# Fitting a helical minibinder to a Pseudomonadaceae DNA-binding protein

A surface that mixes greasy side chains with charges and hydroxyl groups sets a binder two tasks at once. It must shield nonpolar atoms from water, yet leave each polar group either solvated or paired with a partner. Our target, a DNA-binding protein from Pseudomonadaceae, offers such a surface across its helices and neighbouring loops.

Target sequence: MSITERALRLISQSNLSELTRAGDTDYNRWVSIKRGRARVGADEVEILGKVYPHYRWWLSTGEVLPEVGQTSPDHDQANPAG

Starting minibinder, 75 residues: MSEVDEFLARLSPAALEGMRRYAYEVYGIPPDAADPEEAVRALYERFSPDWRRSILRLVRKVRRLLRRAARRARR

Backbone model:
């Protein structure tokens, strides 16, 4: 799974208005990325890391470090509360 | 040992290769078939200061936990 695919995974579960506010960015750029009409850029990767600080390592490397609280959406889905 | 060396030391071979592709896909840093670490060093220099600080804190925390586990295993 590439960095682009990991970023799109996080975007797919995100409220685009919240991403826009978190990065002080353009809502329509997030829509274009989600639809595959624009590429995920460096700014979007950094914003996703701010919104999802527990996924920052996985977003960068493709791997998790659960021992230091760094997980992935799939890891968290396998270990839900309740 | 430099900060980027600490980061590189934590990467598996698969993560290193994936981050070479990350450098290319996001920043256009050319893949260097002779030295994948050079591409990832260039990527590290492109991270924001806050991003670098976050990554290094994690790398150092993992190192501390691994050293503690190794100590316990030597009883």
């Amino acid at each position: 799974m590439s960095i682009t695919e990991r970023a799109l995974r996080l975007i797919s579960q995100s409220n685009l208005s919240e991403l826009t506010r978190a990065g002080d960015t353009d809502y329509n750029r997030w829509v274009s990325i989600k639809r595959g009409r624009a590429r995920v850029g460096a700014d979007e990767v950094e914003i996703l890391g701010k919104v999802y600080p527990h996924y920052r390592w996985w977003l960068s490397t493709g791997e998790v470090l659960p021992e230091v609280g760094q997980t992935s959406p799939d890891h968290d889905q396998a270990n839900p509360a309740g | 040992m430099s900060e980027v060396d600490e980061f590189l030391a934590r990467l598996s071979p698969a993560a290193l290769e994936g981050m070479r592709r990350y450098a290319y896909e996001v920043y256009g840093i050319p893949p260097d078939a002779a030295d994948p670490e050079e591409a990832v060093r260039a990527l590290y220099e492109r991270f924001s200061p806050d991003w670098r600080r976050s990554i290094l804190r994690l790398v150092r925390k993992v190192r501390r936990l691994l050293r503690r586990a190794a100590r316990r295993a030597r009883r």

All structures and changes in binding described here are a computational model's assessment of predicted interfaces, and none is measured. Each candidate is built from, and compared with, the best design so far, called the template. Replacements are always in the binder.

## Phe47Leu

Phe47 sits in a binder loop and only grazes the target's Glu46. With leucine here, the candidate ranks higher and becomes the template.

Leu47 makes the same marginal contact, while the binder's Glu25 gains a hydrogen bond to the backbone of target Thr4. The local contacts do not explain the improvement.

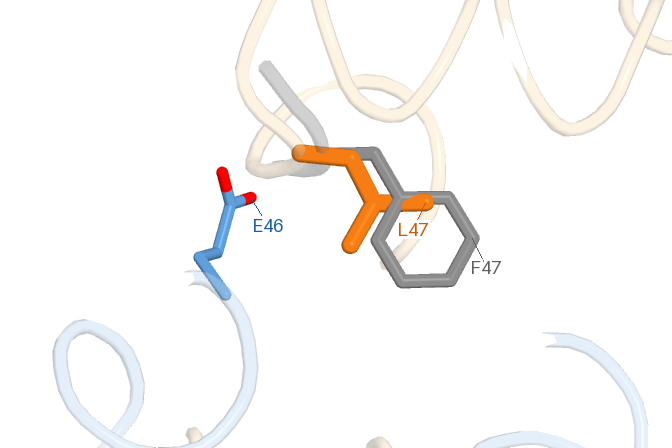
Phe47Leu beside target Glu46, with the old side chain gray, the new one orange and the target's residue blue. Each close-up shows one of several predicted models, with close polar atoms joined by dashes; the text counts only contacts that most of the models share.

## Ile55Leu

Ile55, in the binder's fourth helix, rests against target Trp57. Exchanging it for its isomer is predicted to be helpful, and Leu55 is carried forward.

Leucine still meets that tryptophan, and binder Leu58 now does too. Binder Ala14 settles against target Glu63, which loses its hydrogen bond from binder Ser12. Leucine branches farther from the backbone and generally suits helices better, so it may seat this helix more comfortably.

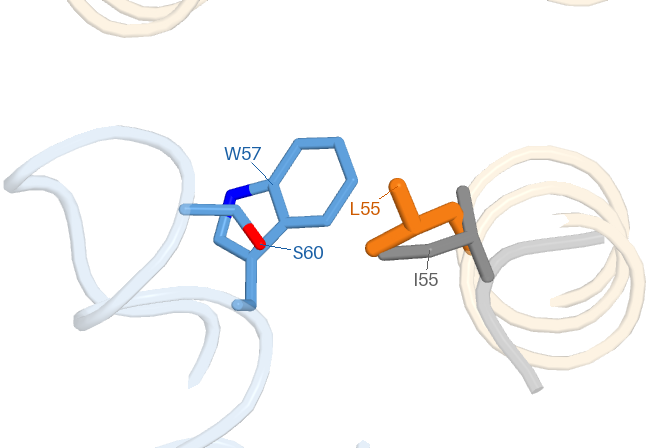
Ile55Leu with target Trp57 and Ser60.

## Val26Asp

Val26, in the binder's second helix, covers the target's Ile3 and Ala42. The aspartate candidate scores far below the template, so valine stays.

Asp26 forms a salt bridge with target Arg39 but gives up both nonpolar contacts. A carboxylate is costly to strip of water, and the new ion pair probably cannot make up for placing one beside a hydrophobic patch.

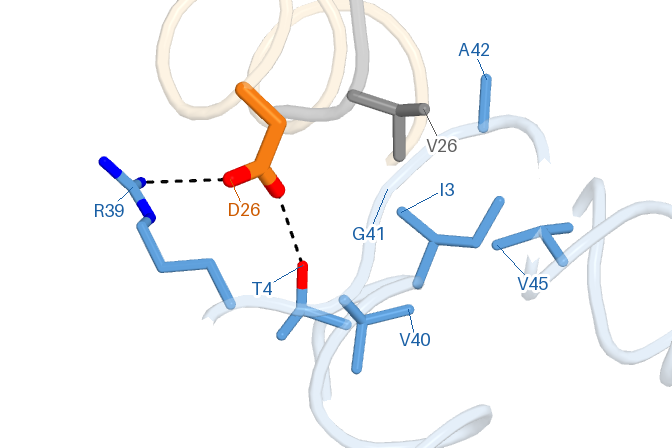
Val26Asp among target residues including Ile3, Arg39 and Ala42.

## Lys61Arg

Lys61 lies along target Val68 from the binder's fourth helix. Arginine is predicted to be harmless but brings no clear gain, and the template is unchanged.

Arg61 keeps the contact and adds a hydrogen bond to that valine's backbone, while binder Trp51 loses its bond to target Ser60. The two changes may offset each other.

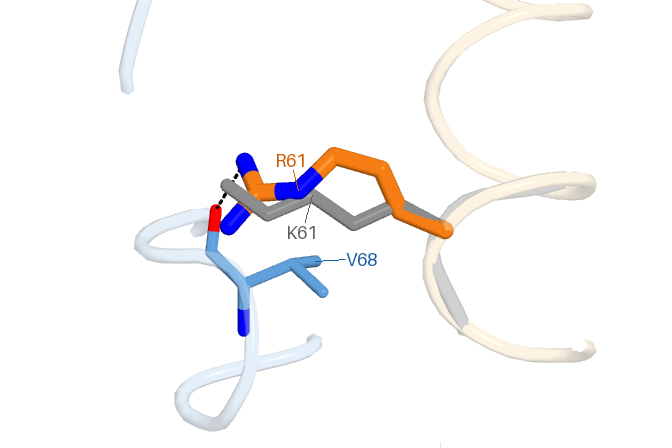
Lys61Arg next to target Val68.

## Leu11Val + Leu58Ser

Both binder leucines touch target Trp57: Leu11 from a loop, and Leu58 from the fourth helix, where it also reaches target Gln70. The predicted effect of the pair is positive, and both replacements enter the template.

Val11 and Ser58 remain against the tryptophan, joined by binder Ala15. Binder Met19 and Trp51 gain contacts with target Ser60 and Leu59, respectively, although binder Glu25 and Ser54 lose hydrogen bonds. Smaller side chains may let the surfaces settle together, but neither replacement can take the credit alone.

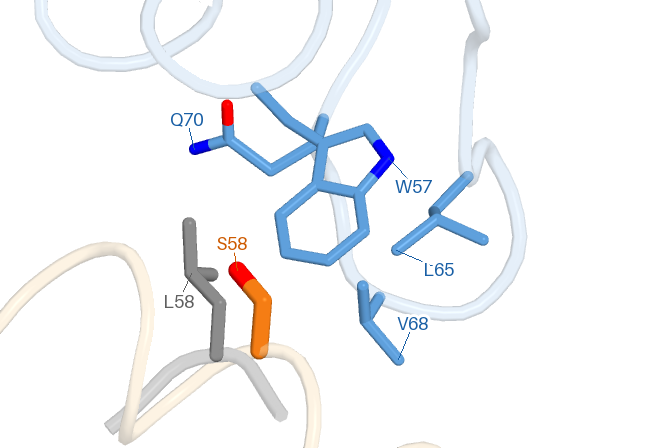
Leu58Ser with target Trp57, Leu65, Val68 and Gln70.

## Leu55Arg

Leu55 presents a compact hydrocarbon surface to target Trp57. With arginine in its place, the candidate ranks far lower and is set aside.

No reliable bound arrangement emerges, so there are no new contacts to interpret. A long, charged side chain is probably difficult to accommodate in this part of the interface.

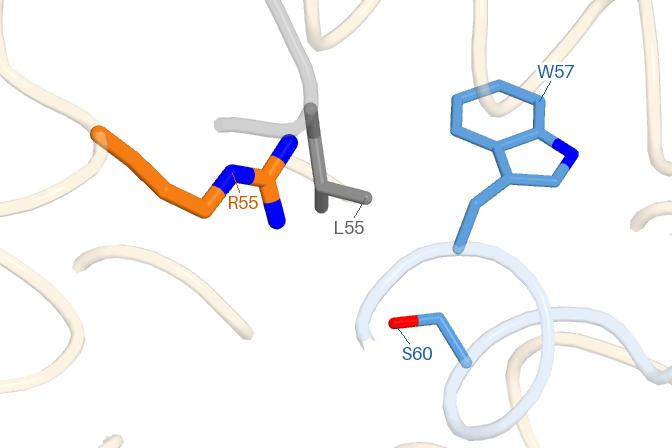
Leu55Arg laid onto the template's pose, near target Trp57 and Ser60.

## Ala15Arg + Gly18Asn

In the binder's second helix, Ala15 nestles against target Trp57 and Thr61, while Gly18 just skims target Ser60 and Thr61. Enlarging both is predicted to be very harmful, and neither replacement is kept.

Arg15 adds a salt bridge to target Glu63, and Asn18 hydrogen-bonds to the backbone of target Thr61. However, binder Val11 and Ala14 lose their contacts with target Trp57 and Glu63, respectively. The added bulk may disturb a close fit, at a cost that new polar bonds do not repay.

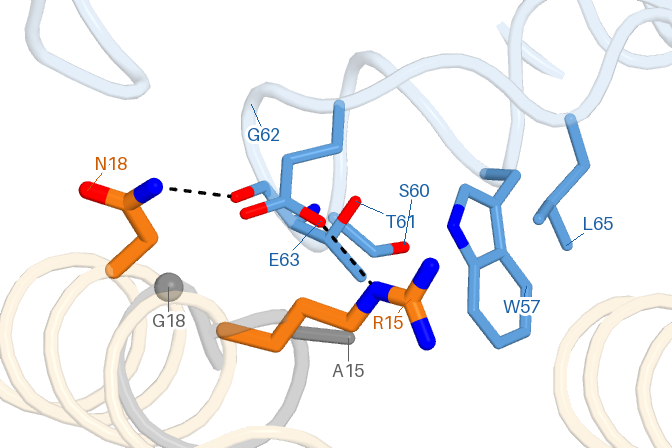
Ala15Arg + Gly18Asn facing target residues including Trp57, Thr61 and Glu63.

## Ser48Leu + Ser54Ala

Ser48, in a binder loop, hydrogen-bonds to target Glu46 through both backbone and side chain. Ser54, in the fourth helix, lightly brushes target Pro53, Arg56 and Gln70. This candidate scores far below the template and is dropped.

The model cannot place the binder with any certainty. Losing the Ser48 hydroxyl is the likelier cause, since leucine's side chain cannot bond to a carboxylate, but the pair does not isolate it.

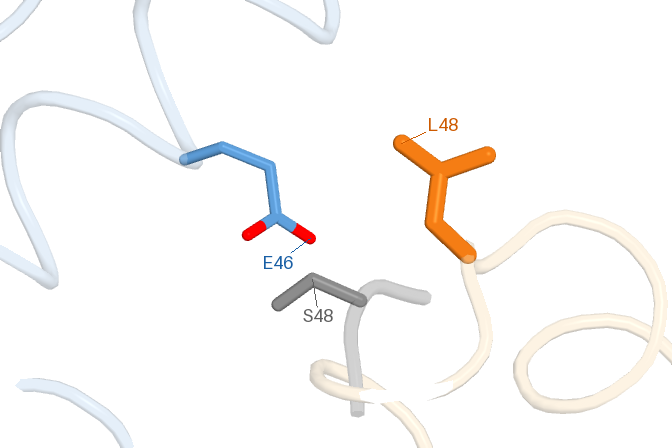
Ser48Leu laid onto the template's pose, beside target Glu46.

## Asp50Tyr + Trp51Val

Early in the binder's fourth helix, Asp50 scarcely reaches target Arg56. Its neighbour Trp51 spreads across target Val45, Glu46, Gly49, Arg56 and Leu59 and hydrogen-bonds to Ser60. The predicted effect is strongly negative, so the template stands.

The candidate has no dependable docking position. Valine probably leaves much of the indole ring's space empty, although the new tyrosine may also contribute.

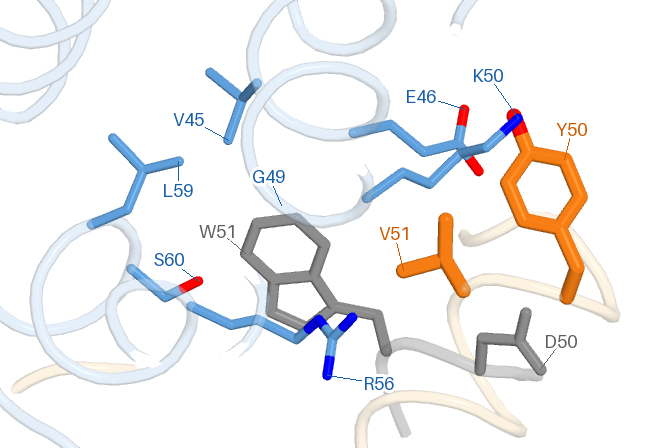
Asp50Tyr + Trp51Val with target residues including Val45, Glu46, Arg56 and Leu59.

## Ala14Gly + Leu55Phe

Ala14, in the binder's second helix, contacts target Glu63, and Leu55 leans on target Trp57. The candidate ranks far lower and is not carried forward.

Phe55 reaches both Trp57 and Ser60 of the target, but Gly14 makes only faint contact. Binder Met19 parts from target Ser60, and binder Trp51 from target Leu59. The larger ring may crowd its neighbours, glycine may loosen its helix, or both.

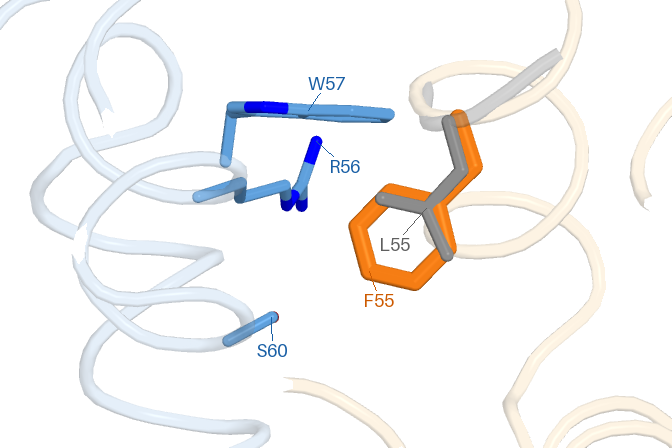
Leu55Phe near target Arg56, Trp57 and Ser60.

## Trp51Asp + Ser58Val

Binder Trp51 spans the target surface between Val45 and Ser60, while binder Ser58 adjoins target Trp57. Together, these replacements are predicted to be very harmful, and both are discarded.

The prediction yields no trustworthy complex. Aspartate removes a broad ring and would bring negative charge near target Glu46, which is a plausible explanation, though the effect of Val58 cannot be separated.

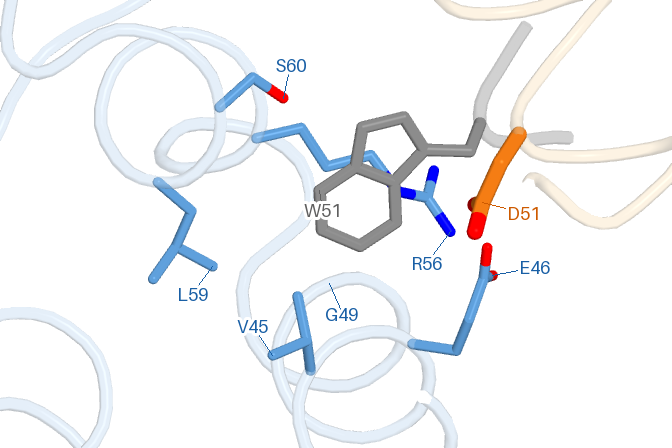
Trp51Asp laid onto the template's pose, among target residues including Glu46, Arg56 and Ser60.

## Ser54Asp + Leu55Ser

Binder Ser54 lies at the fringe of target Pro53, Arg56 and Gln70, and Leu55 helps cover target Trp57. The pair scores below the template, which is retained.

Asp54 gains a salt bridge with target Arg56, whereas Ser55 hardly reaches the tryptophan. Binder Trp51 also loses its hydrogen bond to target Ser60. As at binder position 26, an ion pair seems a poor trade for hydrophobic contact, although here two replacements share the result.

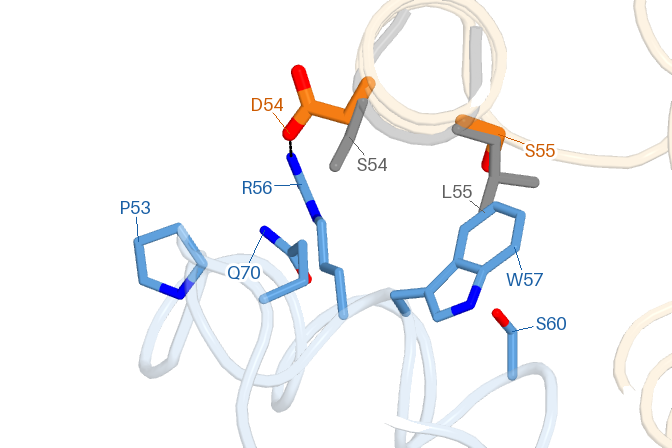
Ser54Asp + Leu55Ser with target residues including Arg56 and Trp57.

## Trp51Phe + Leu65Ile

Binder Trp51 combines broad packing with its hydrogen bond to target Ser60. Farther along the same helix, binder Leu65 meets target Glu67. The predicted effect is neutral, and the template stays as it is.

Phe51 contacts target Glu46 and Ser60 without the hydrogen bond, and Ile65 still meets target Glu67. Binder Asp50 gains a salt bridge to target Arg56. Set beside the valine and aspartate candidates, this suggests that a large aromatic group at position 51 matters more than the bond itself.

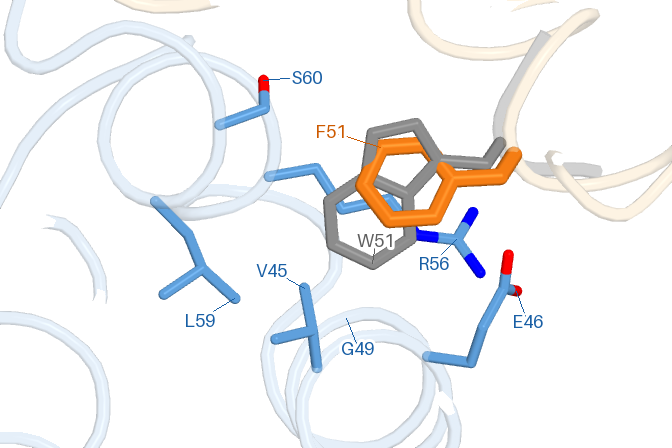
Trp51Phe among target residues including Glu46, Arg56 and Ser60.

## Lys61Glu

This replacement reverses the charge of binder Lys61, which lies against target Val68. The candidate ranks about level with the template, and lysine remains.

Glu61 preserves the contact. Since lysine, arginine and glutamate fare alike, the valine probably meets their hydrocarbon stems, with the terminal charge counting for little.

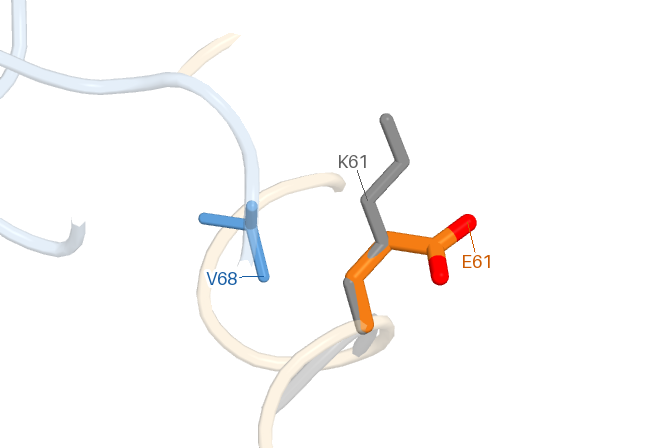
Lys61Glu beside target Val68.

## Met19Leu

Met19 extends from the binder's second helix onto target Ser60 and Thr61. Leucine is predicted to be harmless, without earning a place in the template.

Leu19 touches the same residues, suggesting that a nonpolar side chain of similar size serves as well and the sulfur is dispensable.

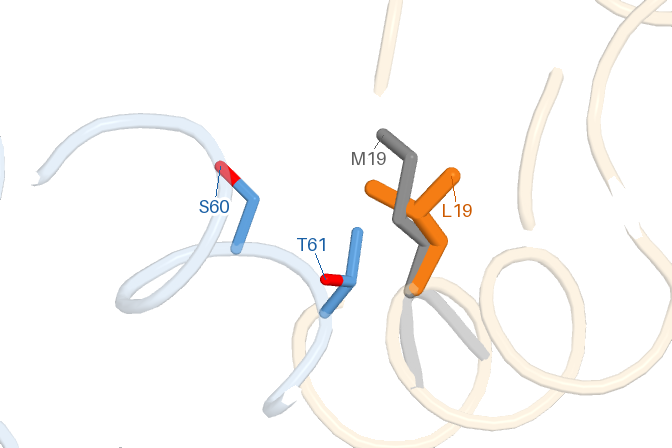
Met19Leu with target Ser60 and Thr61.

## Phe7Ile

Phe7, in the binder's first helix, is among the residues surrounding target Trp57. The isoleucine candidate scores about the same as the template and is not adopted.

Ile7 only grazes the tryptophan, and binder Ala14, Ala15 and Met19 lose some packing. New hydrogen bonds from binder Ser12 to target Glu63 and from binder Glu25 to target Thr4 may compensate.

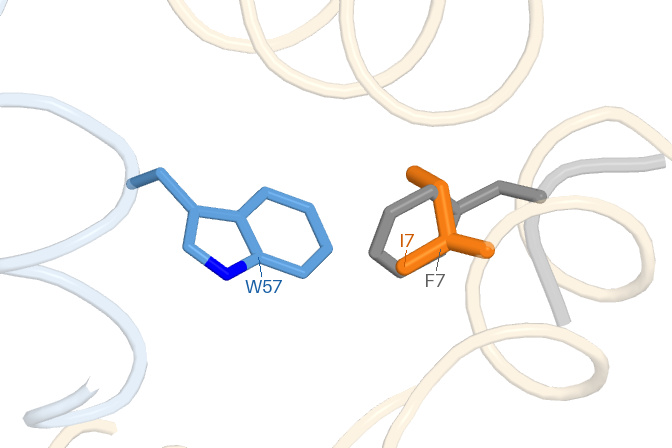
Phe7Ile near target Trp57.

## Met19Ser

Here a short polar side chain replaces the binder methionine covering target Ser60 and Thr61. The predicted effect is negative, so Met19 is kept.

Ser19 hydrogen-bonds to the backbone of target Ser60 but loses methionine's packing, and binder Ala14 and Ala15 also lose contacts. Given that leucine is tolerated, this position appears to need nonpolar bulk.

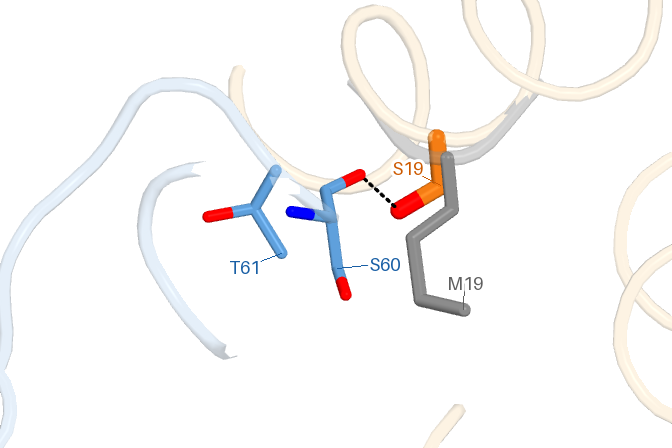
Met19Ser with target Ser60 and Thr61.

## Ala15Ser

The methyl group of binder Ala15 sits against target Trp57 and Thr61. Adding a hydroxyl is predicted to be harmless, with no clear benefit, and the template keeps alanine.

Ser15 holds both contacts and hydrogen-bonds to the tryptophan. Serine is probably small enough to fit, with its new bond roughly repaying those it gives up with water.

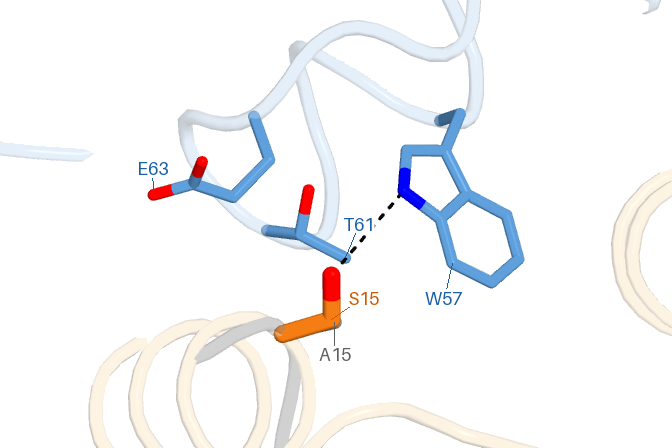
Ala15Ser beside target Trp57, Thr61 and Glu63.

## What this target wants from a binder

The best design overall is Leu11Val + Phe47Leu + Ile55Leu + Leu58Ser. It ranks far higher than the start and has a well-defined predicted interface, though whether it really binds is unknown.

Final sequence: MSEVDEFLARVSPAALEGMRRYAYEVYGIPPDAADPEEAVRALYERLSPDWRRSLLRSVRKVRRLLRRAARRARR

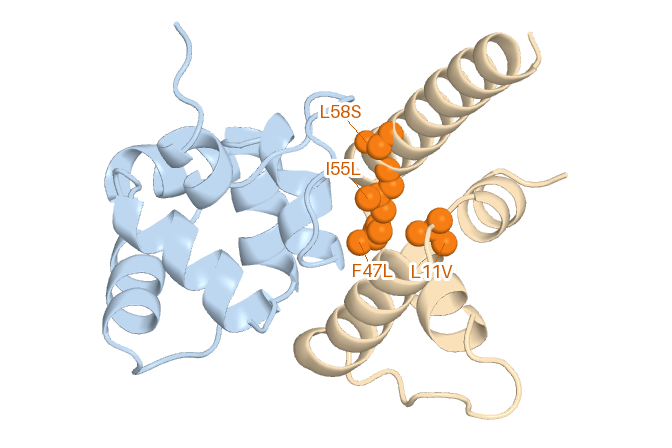
The whole final complex, with the target pale blue, the binder pale orange and side chains that differ from the start as orange spheres.

The predictions favor a close-fitting, mostly nonpolar shell around target Trp57, built from binder positions 7, 11, 15, 55, 58 and 59. Leucine is the preferred residue among those tried at 55, alanine or serine suits 15, and Val11 and Ser58 are favored as a pair.

Beside this shell, they favor an aromatic ring at binder position 51, methionine or leucine at 19 over target Ser60 and Thr61, and valine at 26 against target Ile3 and Ala42. Binder Ser48 appears worth keeping for its hydrogen bonds to target Glu46, although the evidence at 48 and 51 comes only from paired replacements. Binder Tyr22, Glu25 and Tyr27 extend the interface but are untested, while positions 7, 61 and 65 tolerate the alternatives tried.

The predictions argue against aspartate at binder position 26, arginine at 55 and serine at 19. Less directly, they also disfavor small residues at 51, serine or phenylalanine at 55, and added bulk at 15 and 18 together. Across this site, they generally favor preserving snug hydrophobic contact over trading it for an extra salt bridge or hydrogen bond.